Researcher: The target is a ribose-phosphate pyrophosphokinase-like domain-containing protein from Vulcanisaeta: MVGSSLIVAKYLVASFPWSSDVGIDVANALGLTHVVLETKQFPDGESYVRYPVDVSTYDGLILIQRAYPEQNTRLIQAMLAIHAARDLGVKHVHVILPYLPTQGRTGGLGTVSQ

The starting antibody Fv, with heavy (HC) and light (LC) chains each numbered sequentially, is: VH: QVQLVQSGAEVKKPGSSVKVSCKASGGDILLSAISWVRQAPGQGLEWMGWILRLFDQKNYAQKFQGRVIITADESSNTAYMELNSLKSEDTAVYYCAKTLLYFKNDNGEETPNDGEIWGQGTMVTVSS VL: DIVLTQTPLSLPVSLGDQASISCRSSQSLVYSNGDNFLHWYLQKPGQSPKLLIYKASNRYSGVPDRFSGSGSGTDFTLKISRVEAEDLGVYFCSQDLPDYPETFGAGTKLELK

Structure prediction before any mutation:
Amino acid sequence: MVGSSLIVAKYLVASFPWSSDVGIDVANALGLTHVVLETKQFPDGESYVRYPVDVSTYDGLILIQRAYPEQNTRLIQAMLAIHAARDLGVKHVHVILPYLPTQGRTGGLGTVSQ
Amino acid sequence: QVQLVQSGAEVKKPGSSVKVSCKASGGDILLSAISWVRQAPGQGLEWMGWILRLFDQKNYAQKFQGRVIITADESSNTAYMELNSLKSEDTAVYYCAKTLLYFKNDNGEETPNDGEIWGQGTMVTVSS
Amino acid sequence: DIVLTQTPLSLPVSLGDQASISCRSSQSLVYSNGDNFLHWYLQKPGQSPKLLIYKASNRYSGVPDRFSGSGSGTDFTLKISRVEAEDLGVYFCSQDLPDYPETFGAGTKLELK
Repeated sequence: MVGSSLIVAKYLVASFPWSSDVGIDVANALGLTHVVLETKQFPDGESYVRYPVDVSTYDGLILIQRAYPEQNTRLIQAMLAIHAARDLGVKHVHVILPYLPTQGRTGGLGTVSQ
Repeated sequence: QVQLVQSGAEVKKPGSSVKVSCKASGGDILLSAISWVRQAPGQGLEWMGWILRLFDQKNYAQKFQGRVIITADESSNTAYMELNSLKSEDTAVYYCAKTLLYFKNDNGEETPNDGEIWGQGTMVTVSS
Repeated sequence: DIVLTQTPLSLPVSLGDQASISCRSSQSLVYSNGDNFLHWYLQKPGQSPKLLIYKASNRYSGVPDRFSGSGSGTDFTLKISRVEAEDLGVYFCSQDLPDYPETFGAGTKLELK
């Protein structure tokens, strides 16, 4: 299938702590390992994100973050996680933003590929 | 286990369009690789294209490029195939299928997944 | 596109016979990871195709062990060691080599003599 080389690669599912229920469900559906990211927010508002495993051995990453509540902080956390993975040599990072509530609208799972 | 249920048979005139639906249950369409394959009466199978929303991936067979639109709607858990500018040679049974994903786990092994599932088929007849 | 040529197109059998179906590809179906992206399906009348063998030799879940696949590169074979009535129908090979359009063989009709 055209474009199918992405689905024959080694992938990891990683979620933020708030999003770990979705992360477990996605990982089980795909038969993949799931890990939960380590996060801290420092008193000055800086965010810290760390992978609890060596991600450099993976071709791709499926990253899961509920961006609500505190949309700005959680989107920054996702961006930090993307950057950290890419700095460690992960080639494909796909972000799932489950249910992004827009004032009472029903949301689906959103994806951001890099 | 995922199941795929397709919309009912349709009779169309040449030059019109058809949109076939493929509703998934027991799984999430976002995480499914959905292919569309057709079979003219008494003929073999012809791949039309595929979609995987998880990776924002969709591609069409060159024969159908410009006439086919494949989409997936996460809120209804339904994939769609729309074929435009219908001709009599487009008369066929149209299938959606969830195909195998060959992801590898930590050990480099192919992972088990829901497997391959086909919809029941949708007969589309194009006649004047 | 990658062309798959099946032989024979019709295979008359008696129940209990061994059956053998060939699929030849116009180019190698070996991917860079060593896997052969050639699959076998059975389609019974009025039904959708059902996967039997994936990646040349792996039996799909629930497929009886009388079905076996072999071959590599361009030449592949499906064998049925003892044909049962439920095995009658049309057999297709398919290829989905990554980043190539998926294609199918023309089919082999397995039917009673």

Modeller: All structures and outcomes here are computed predictions, untested by experiment.

Researcher: Does HC F55Y/N105V improve binding to the target?

Modeller: No, it makes predicted binding far worse. HC Phe55 in CDR-H2 rests against target Leu6, Tyr11 and His94, while HC Asn105 in CDR-H3 only grazes target Lys10. Burying a new hydroxyl at 55 may be costly, but the variant has no reliable pose, and the two changes cannot be separated.

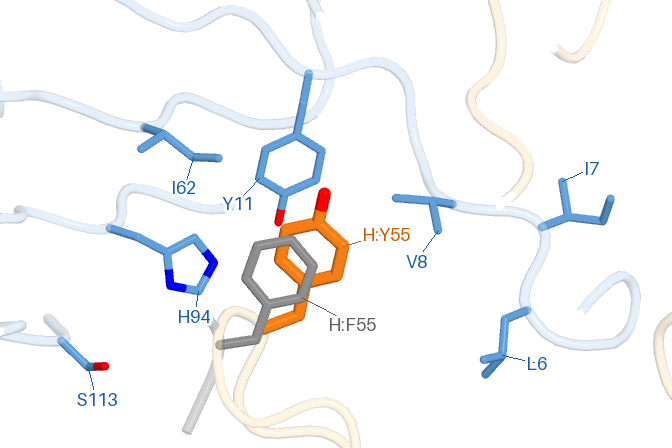
HC F55Y near target Leu6, Tyr11 and His94, with the old side chain gray, the new one orange and target residues blue. These views use one predicted model apiece and draw its polar contacts as dashes; the text counts only contacts that most of the models share.

Researcher: After HC L52I with LC E102R, does binding go down?

Modeller: No, it is predicted to stay level. Neither original residue has a steady contact. HC Ile52 now meets target Leu6, and LC Arg102 makes a backbone hydrogen bond to target Ser4. These bring no net benefit, so the starting design stays.

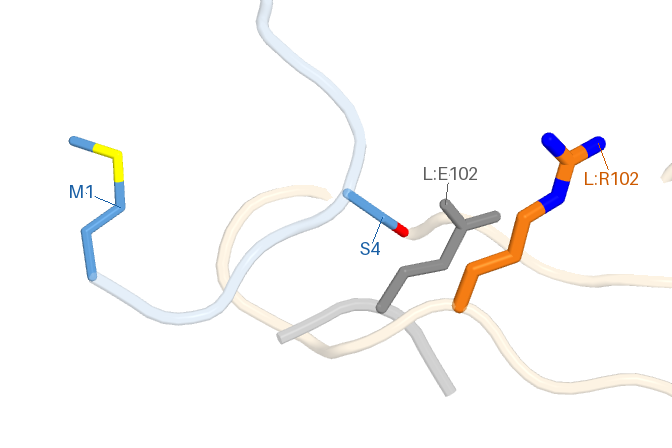
LC E102R beside target Met1 and Ser4.

Researcher: How does HC T111V compare with the starting design in affinity?

Modeller: It is predicted to outperform it, and becomes the best design so far. Neither residue at this CDR-H3 position steadily touches the target. Elsewhere, HC Asp28 and Leu31 gain target Leu109 and HC Phe55 gains target Val8, while HC Asp106 loses its hydrogen bond to target Tyr58. Swapping a hydroxyl for a methyl may act indirectly, through how the loop settles.

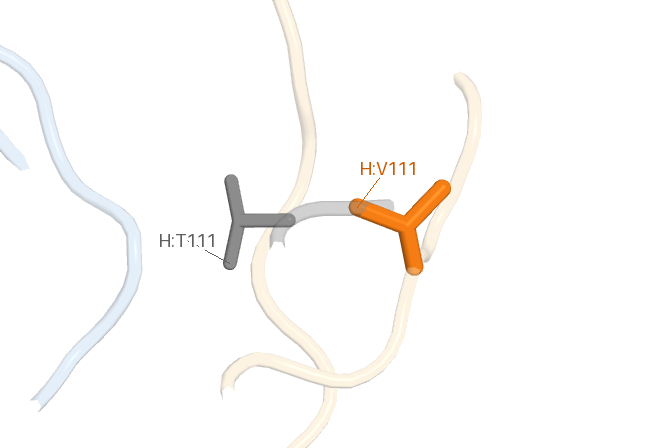
HC T111V, with the old binder laid onto the new pose and no target residue close enough to draw.

Researcher: Is LC D96N likely to harm binding?

Modeller: No, it is predicted to be neutral. LC Asp96 in CDR-L3 brushes target Ser4, and asparagine brushes both Ser4 and Leu6. The charge seems to matter little at so light a contact, and aspartate stays.

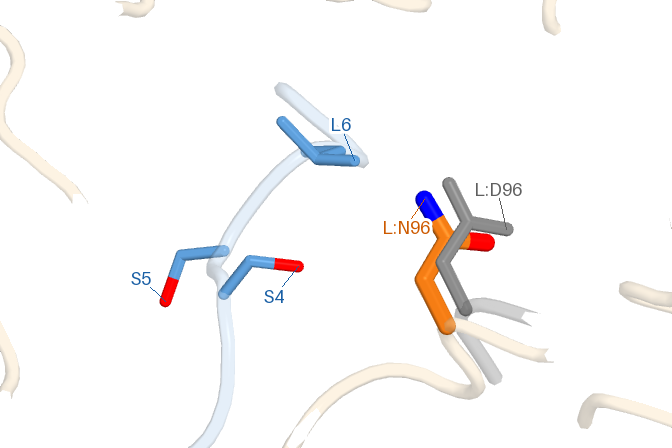
LC D96N near target Ser4, Ser5 and Leu6.

Researcher: Assume HC L31A/L101H is introduced. Is binding predicted to drop?

Modeller: Yes, it is predicted to drop sharply, leaving no trustworthy pose. HC Leu31 in CDR-H1 lies against target Val26, Leu30 and Leu109, and HC Leu101 in CDR-H3 against target Leu6. Alanine probably leaves a gap, while histidine brings polarity to a hydrophobic contact. Either could be responsible.

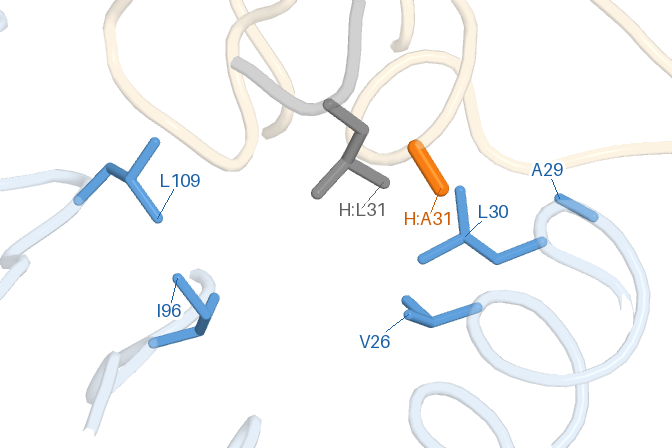
HC L31A among target Val26, Leu30 and Leu109.

Researcher: Is binding impaired by HC F103P with LC E102P?

Modeller: Yes, predicted binding is severely impaired, and no dependable pose emerges. HC Phe103 in CDR-H3 nestles among target Val8, Tyr11, Leu30 and Leu32, and LC Glu102 hydrogen-bonds to target Ser4. The prolines remove both the aromatic ring and the carboxylate, and may also distort their loops.

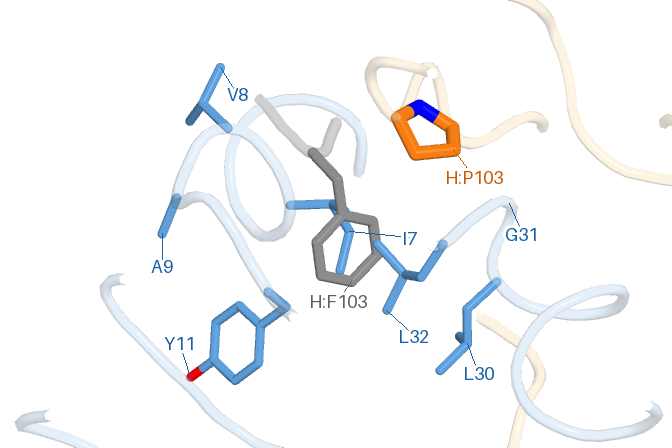
HC F103P among target Val8, Tyr11, Leu30 and Leu32.

Researcher: Does HC L31R with LC Y31D improve binding?

Modeller: No, it makes modelled binding much worse. HC Leu31 covers target Val26, Leu30 and Leu109, and LC Tyr31 in CDR-L1 leans on target Ile7. Both changes introduce charge at nonpolar contacts, where shedding water is probably expensive, though the new pose is too uncertain to interpret.

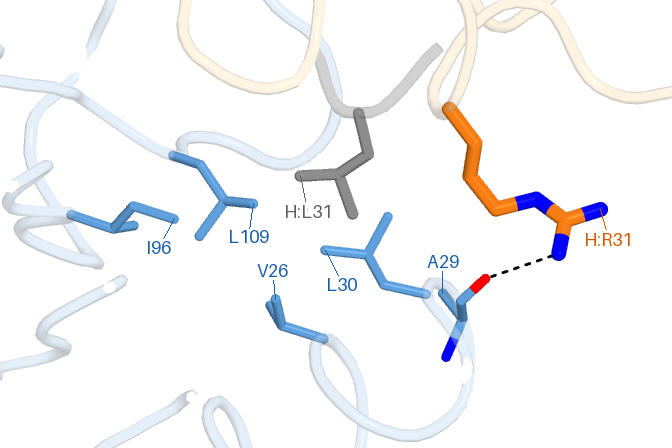
HC L31R near target Val26, Leu30 and Leu109.

Researcher: After LC F37Y/E102Y, does binding go down?

Modeller: No, it holds level in the prediction. LC Phe37 sits against target Ile7, whereas tyrosine only skims target Val8. At LC 102, the hydrogen bond to target Ser4 gives way to a faint touch. Neither original contact appears essential, and neither change is kept.

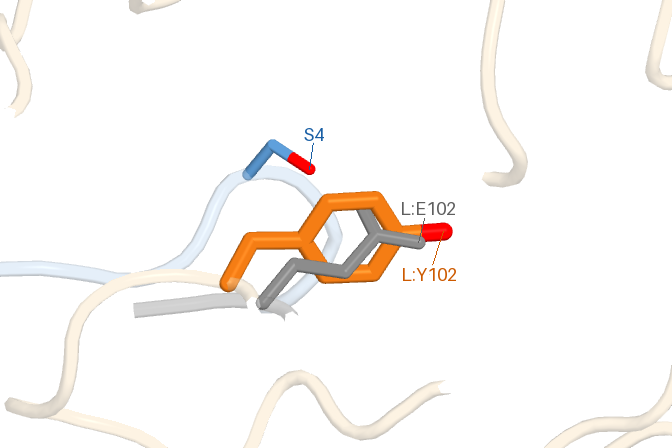
LC E102Y beside target Ser4.

Researcher: How does HC D28L with LC D35N compare with the best design so far?

Modeller: Its predicted affinity is higher, so both changes carry forward. HC Leu28 in CDR-H1 actually touches target Leu109 less than aspartate does, and LC 35 has no steady contact either way. HC Asn113 gains a hydrogen bond to the backbone of target Leu30, while HC Leu31 loses target Leu109 and HC Tyr102 loses target Ile7. Removing two negative charges may help, but the contacts do not clearly explain the gain.

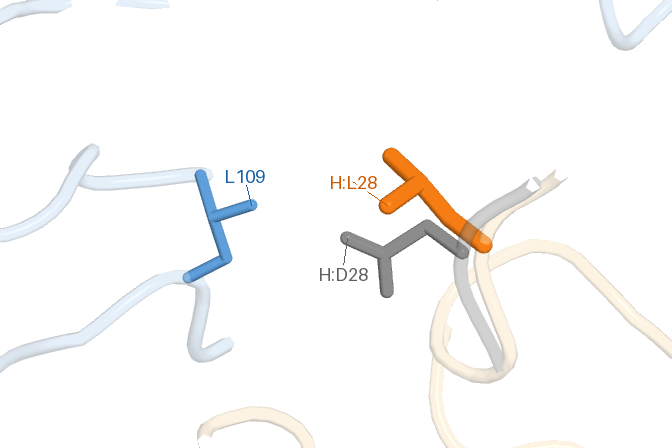
HC D28L beside target Leu109.

Researcher: Is HC L52F likely to harm binding?

Modeller: No, it is expected to be neutral, and is not adopted. This CDR-H2 residue trades target Leu6 for Ile7, while HC Phe55 and Gln57 pick up Leu6. HC Trp50 loses its hydrogen bond to the backbone of target Gly3. The larger side chain seems merely to redistribute contacts.

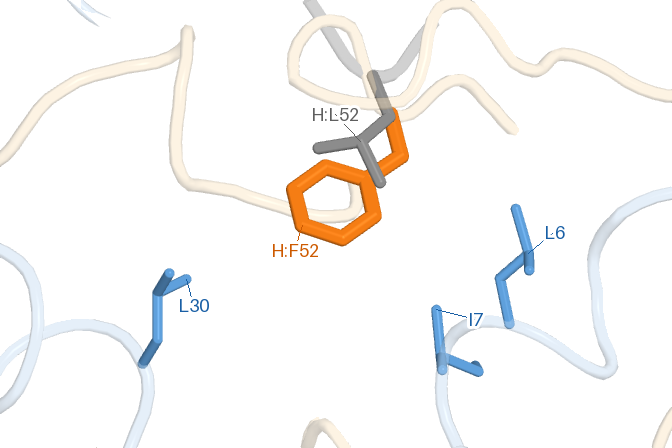
HC L52F near target Leu6, Ile7 and Leu30.

Researcher: Assume HC S32M/L52F and LC Y100F are introduced. Is binding predicted to drop?

Modeller: No, it is predicted to rise, making this the best design so far. The pose shifts. Where LC Tyr100 in CDR-L3 grazes target Val2 and Gly3, phenylalanine forms backbone-to-backbone hydrogen bonds with target Met1 and Val2. HC Trp47 also reaches Met1, and HC Trp50 moves its hydrogen bond from the backbone of target Gly3 to that of Val2.

HC Phe52 again trades target Leu6 for Ile7, and HC 32 has no steady contact before or after. A better grip on the target's N-terminus plausibly explains the gain. Since HC L52F alone is neutral, the benefit probably needs at least one of the other changes.

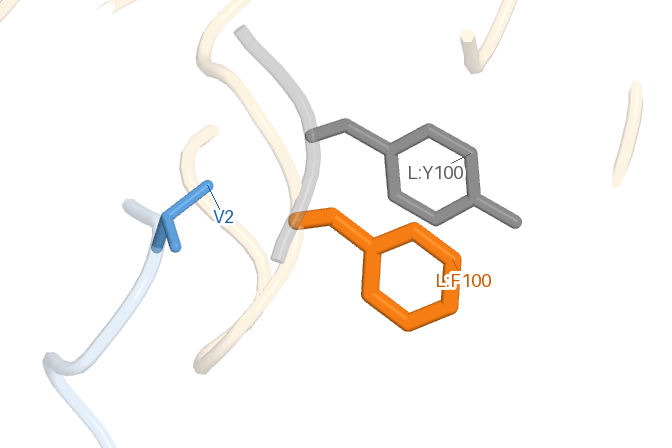
LC Y100F beside target Val2.

Researcher: Is binding impaired by HC L54H with LC L97M?

Modeller: Yes, computed binding is greatly impaired. HC Leu54 in CDR-H2 fits against target Leu30, Ile62 and Ile96, and histidine keeps only the isoleucines. HC Phe103 also loses target Leu30, and HC Asp106 its salt bridge with target Lys10. LC 97 retains its backbone hydrogen bond with target Met1, so a polar ring in a hydrophobic patch is the likelier cause, though it is not isolated.

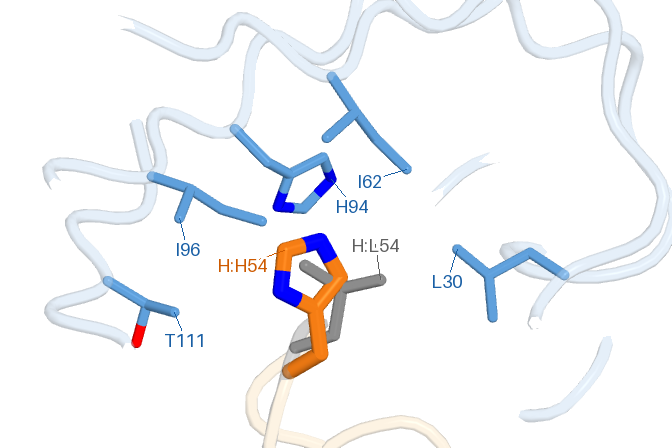
HC L54H among target Leu30, Ile62 and Ile96.

Researcher: Does HC L28W/D114S with LC Y31F improve binding?

Modeller: No, the prediction is roughly neutral, and none is kept. HC Trp28 lies against target Asp25 and Leu109, where leucine only brushes the latter. HC 114 skims target Ala29 either way, and LC 31 exchanges its contact with target Val8 for a faint one with Ile7. The pose shifts, and HC Trp47 and Trp50 lose target Met1, perhaps offsetting the new packing.

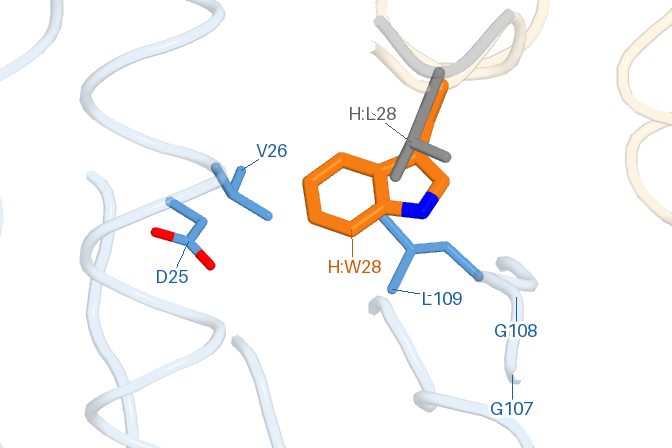
HC L28W near target Asp25, Val26 and Leu109.

Researcher: After HC L30D/F103Y with LC Y31I, does binding go down?

Modeller: Yes, predicted binding falls steeply. HC Leu30 in CDR-H1 rests on target Leu109 and Thr111, but aspartate hardly reaches Leu109. HC Tyr103 keeps target Ile7, Tyr11 and Leu32 but loses target Leu30, and LC Ile31 lets go of target Val8. Lost hydrophobic packing probably matters, but no single change can take the blame.

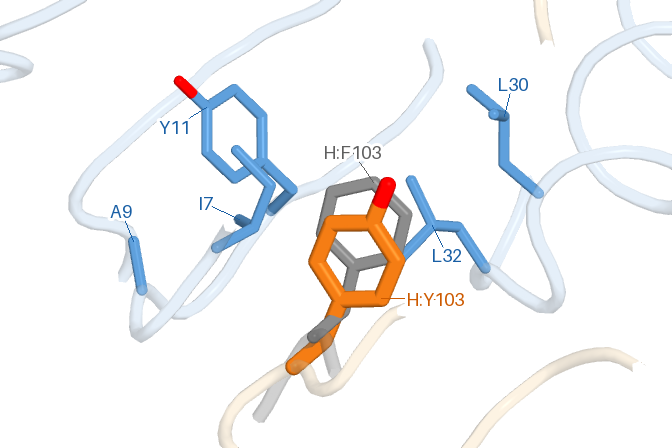
HC F103Y among target Ile7, Tyr11, Leu30 and Leu32.

Researcher: How does HC F55L/L101F with LC L97T compare with the best design so far?

Modeller: It falls short in predicted affinity. HC Leu55 keeps target Ile7, Tyr11 and His94 but loses Leu6. HC 101 goes from grazing target Leu30 to lying against Ser4 and Ile7. In the shifted pose, LC 97 loses its backbone hydrogen bond with target Met1, which also slips from HC Trp47 and Trp50. The looser N-terminus may outweigh the new contacts.

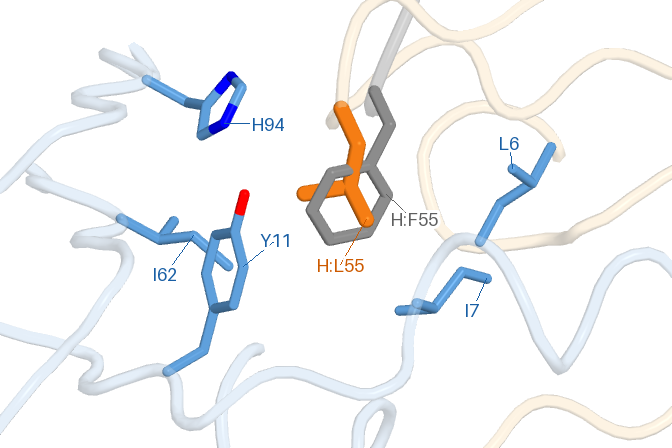
HC F55L near target Leu6, Ile7, Tyr11 and His94.

Researcher: Is HC F55K likely to harm binding?

Modeller: Yes, it is predicted to be very harmful. HC Phe55 contacts target Leu6, Ile7, Tyr11 and His94, whereas lysine only grazes the last two. The pose shifts, and HC Trp47 and Trp50 lose target Met1. A flexible, charged side chain seems a poor substitute for a flat ring in this largely nonpolar site.

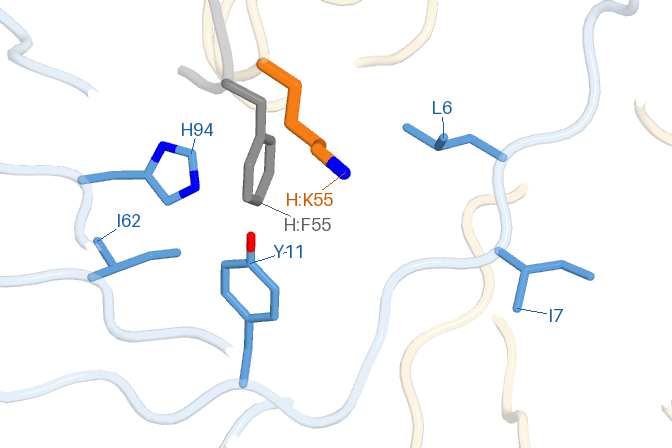
HC F55K near target Leu6, Ile7, Tyr11 and His94.

Researcher: Assume HC F55Y is introduced alone. Is binding predicted to drop?

Modeller: Yes, a large drop is predicted. Tyrosine keeps target Tyr11 and His94 and reaches Met1, but loses Leu6 and Ile7. HC Asn59 loses its hydrogen bond to the backbone of target Val2, and HC Glu110 and LC Pro98 lose target Val8. Only a hydroxyl is added, so the site appears to tolerate its polarity or bulk poorly.

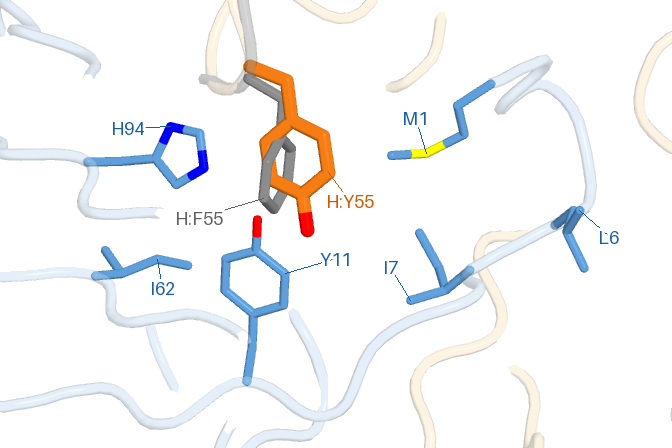
HC F55Y near target Met1, Leu6, Ile7, Tyr11 and His94.

Researcher: Which design is best overall?

Modeller: The one carrying HC D28L/S32M/L52F/T111V and LC D35N/Y100F. It is predicted to bind far better than the start, with a confidently modelled interface. Its sequence is: VH: QVQLVQSGAEVKKPGSSVKVSCKASGGLILLMAISWVRQAPGQGLEWMGWIFRLFDQKNYAQKFQGRVIITADESSNTAYMELNSLKSEDTAVYYCAKTLLYFKNDNGEEVPNDGEIWGQGTMVTVSS VL: DIVLTQTPLSLPVSLGDQASISCRSSQSLVYSNGNNFLHWYLQKPGQSPKLLIYKASNRYSGVPDRFSGSGSGTDFTLKISRVEAEDLGVYFCSQDLPDFPETFGAGTKLELK

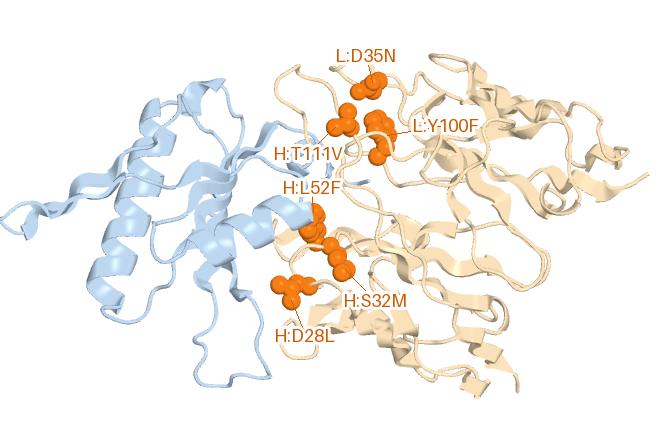
The whole final complex, with the target pale blue, the binder pale orange and side chains that differ from the start as orange spheres.

Researcher: What does this target want from a binder?

Modeller: The predictions favor a hydrophobic core supplied by the heavy chain. The clearest preference is phenylalanine at HC 55, against target Leu6, Ile7, Tyr11 and His94. Evidence from combined changes also supports HC Leu54 on target Leu30, Ile62 and Ile96; HC Phe103 on target Ile7, Tyr11, Leu30 and Leu32; HC Leu30 on target Leu109 and Thr111; and HC Leu31 on target Val26.

They also favor holding the target's N-terminus with CDR-L3 backbone hydrogen bonds and the rings of HC Trp47 and Trp50. HC 52 accepts several hydrophobic side chains, LC 102 accepts glutamate, arginine or tyrosine, and positions with little direct contact, such as HC 111, can still bring gains. The predictions argue against charged, polar or much smaller side chains in the core, prolines replacing its aromatic contacts, and even one added hydroxyl at HC 55.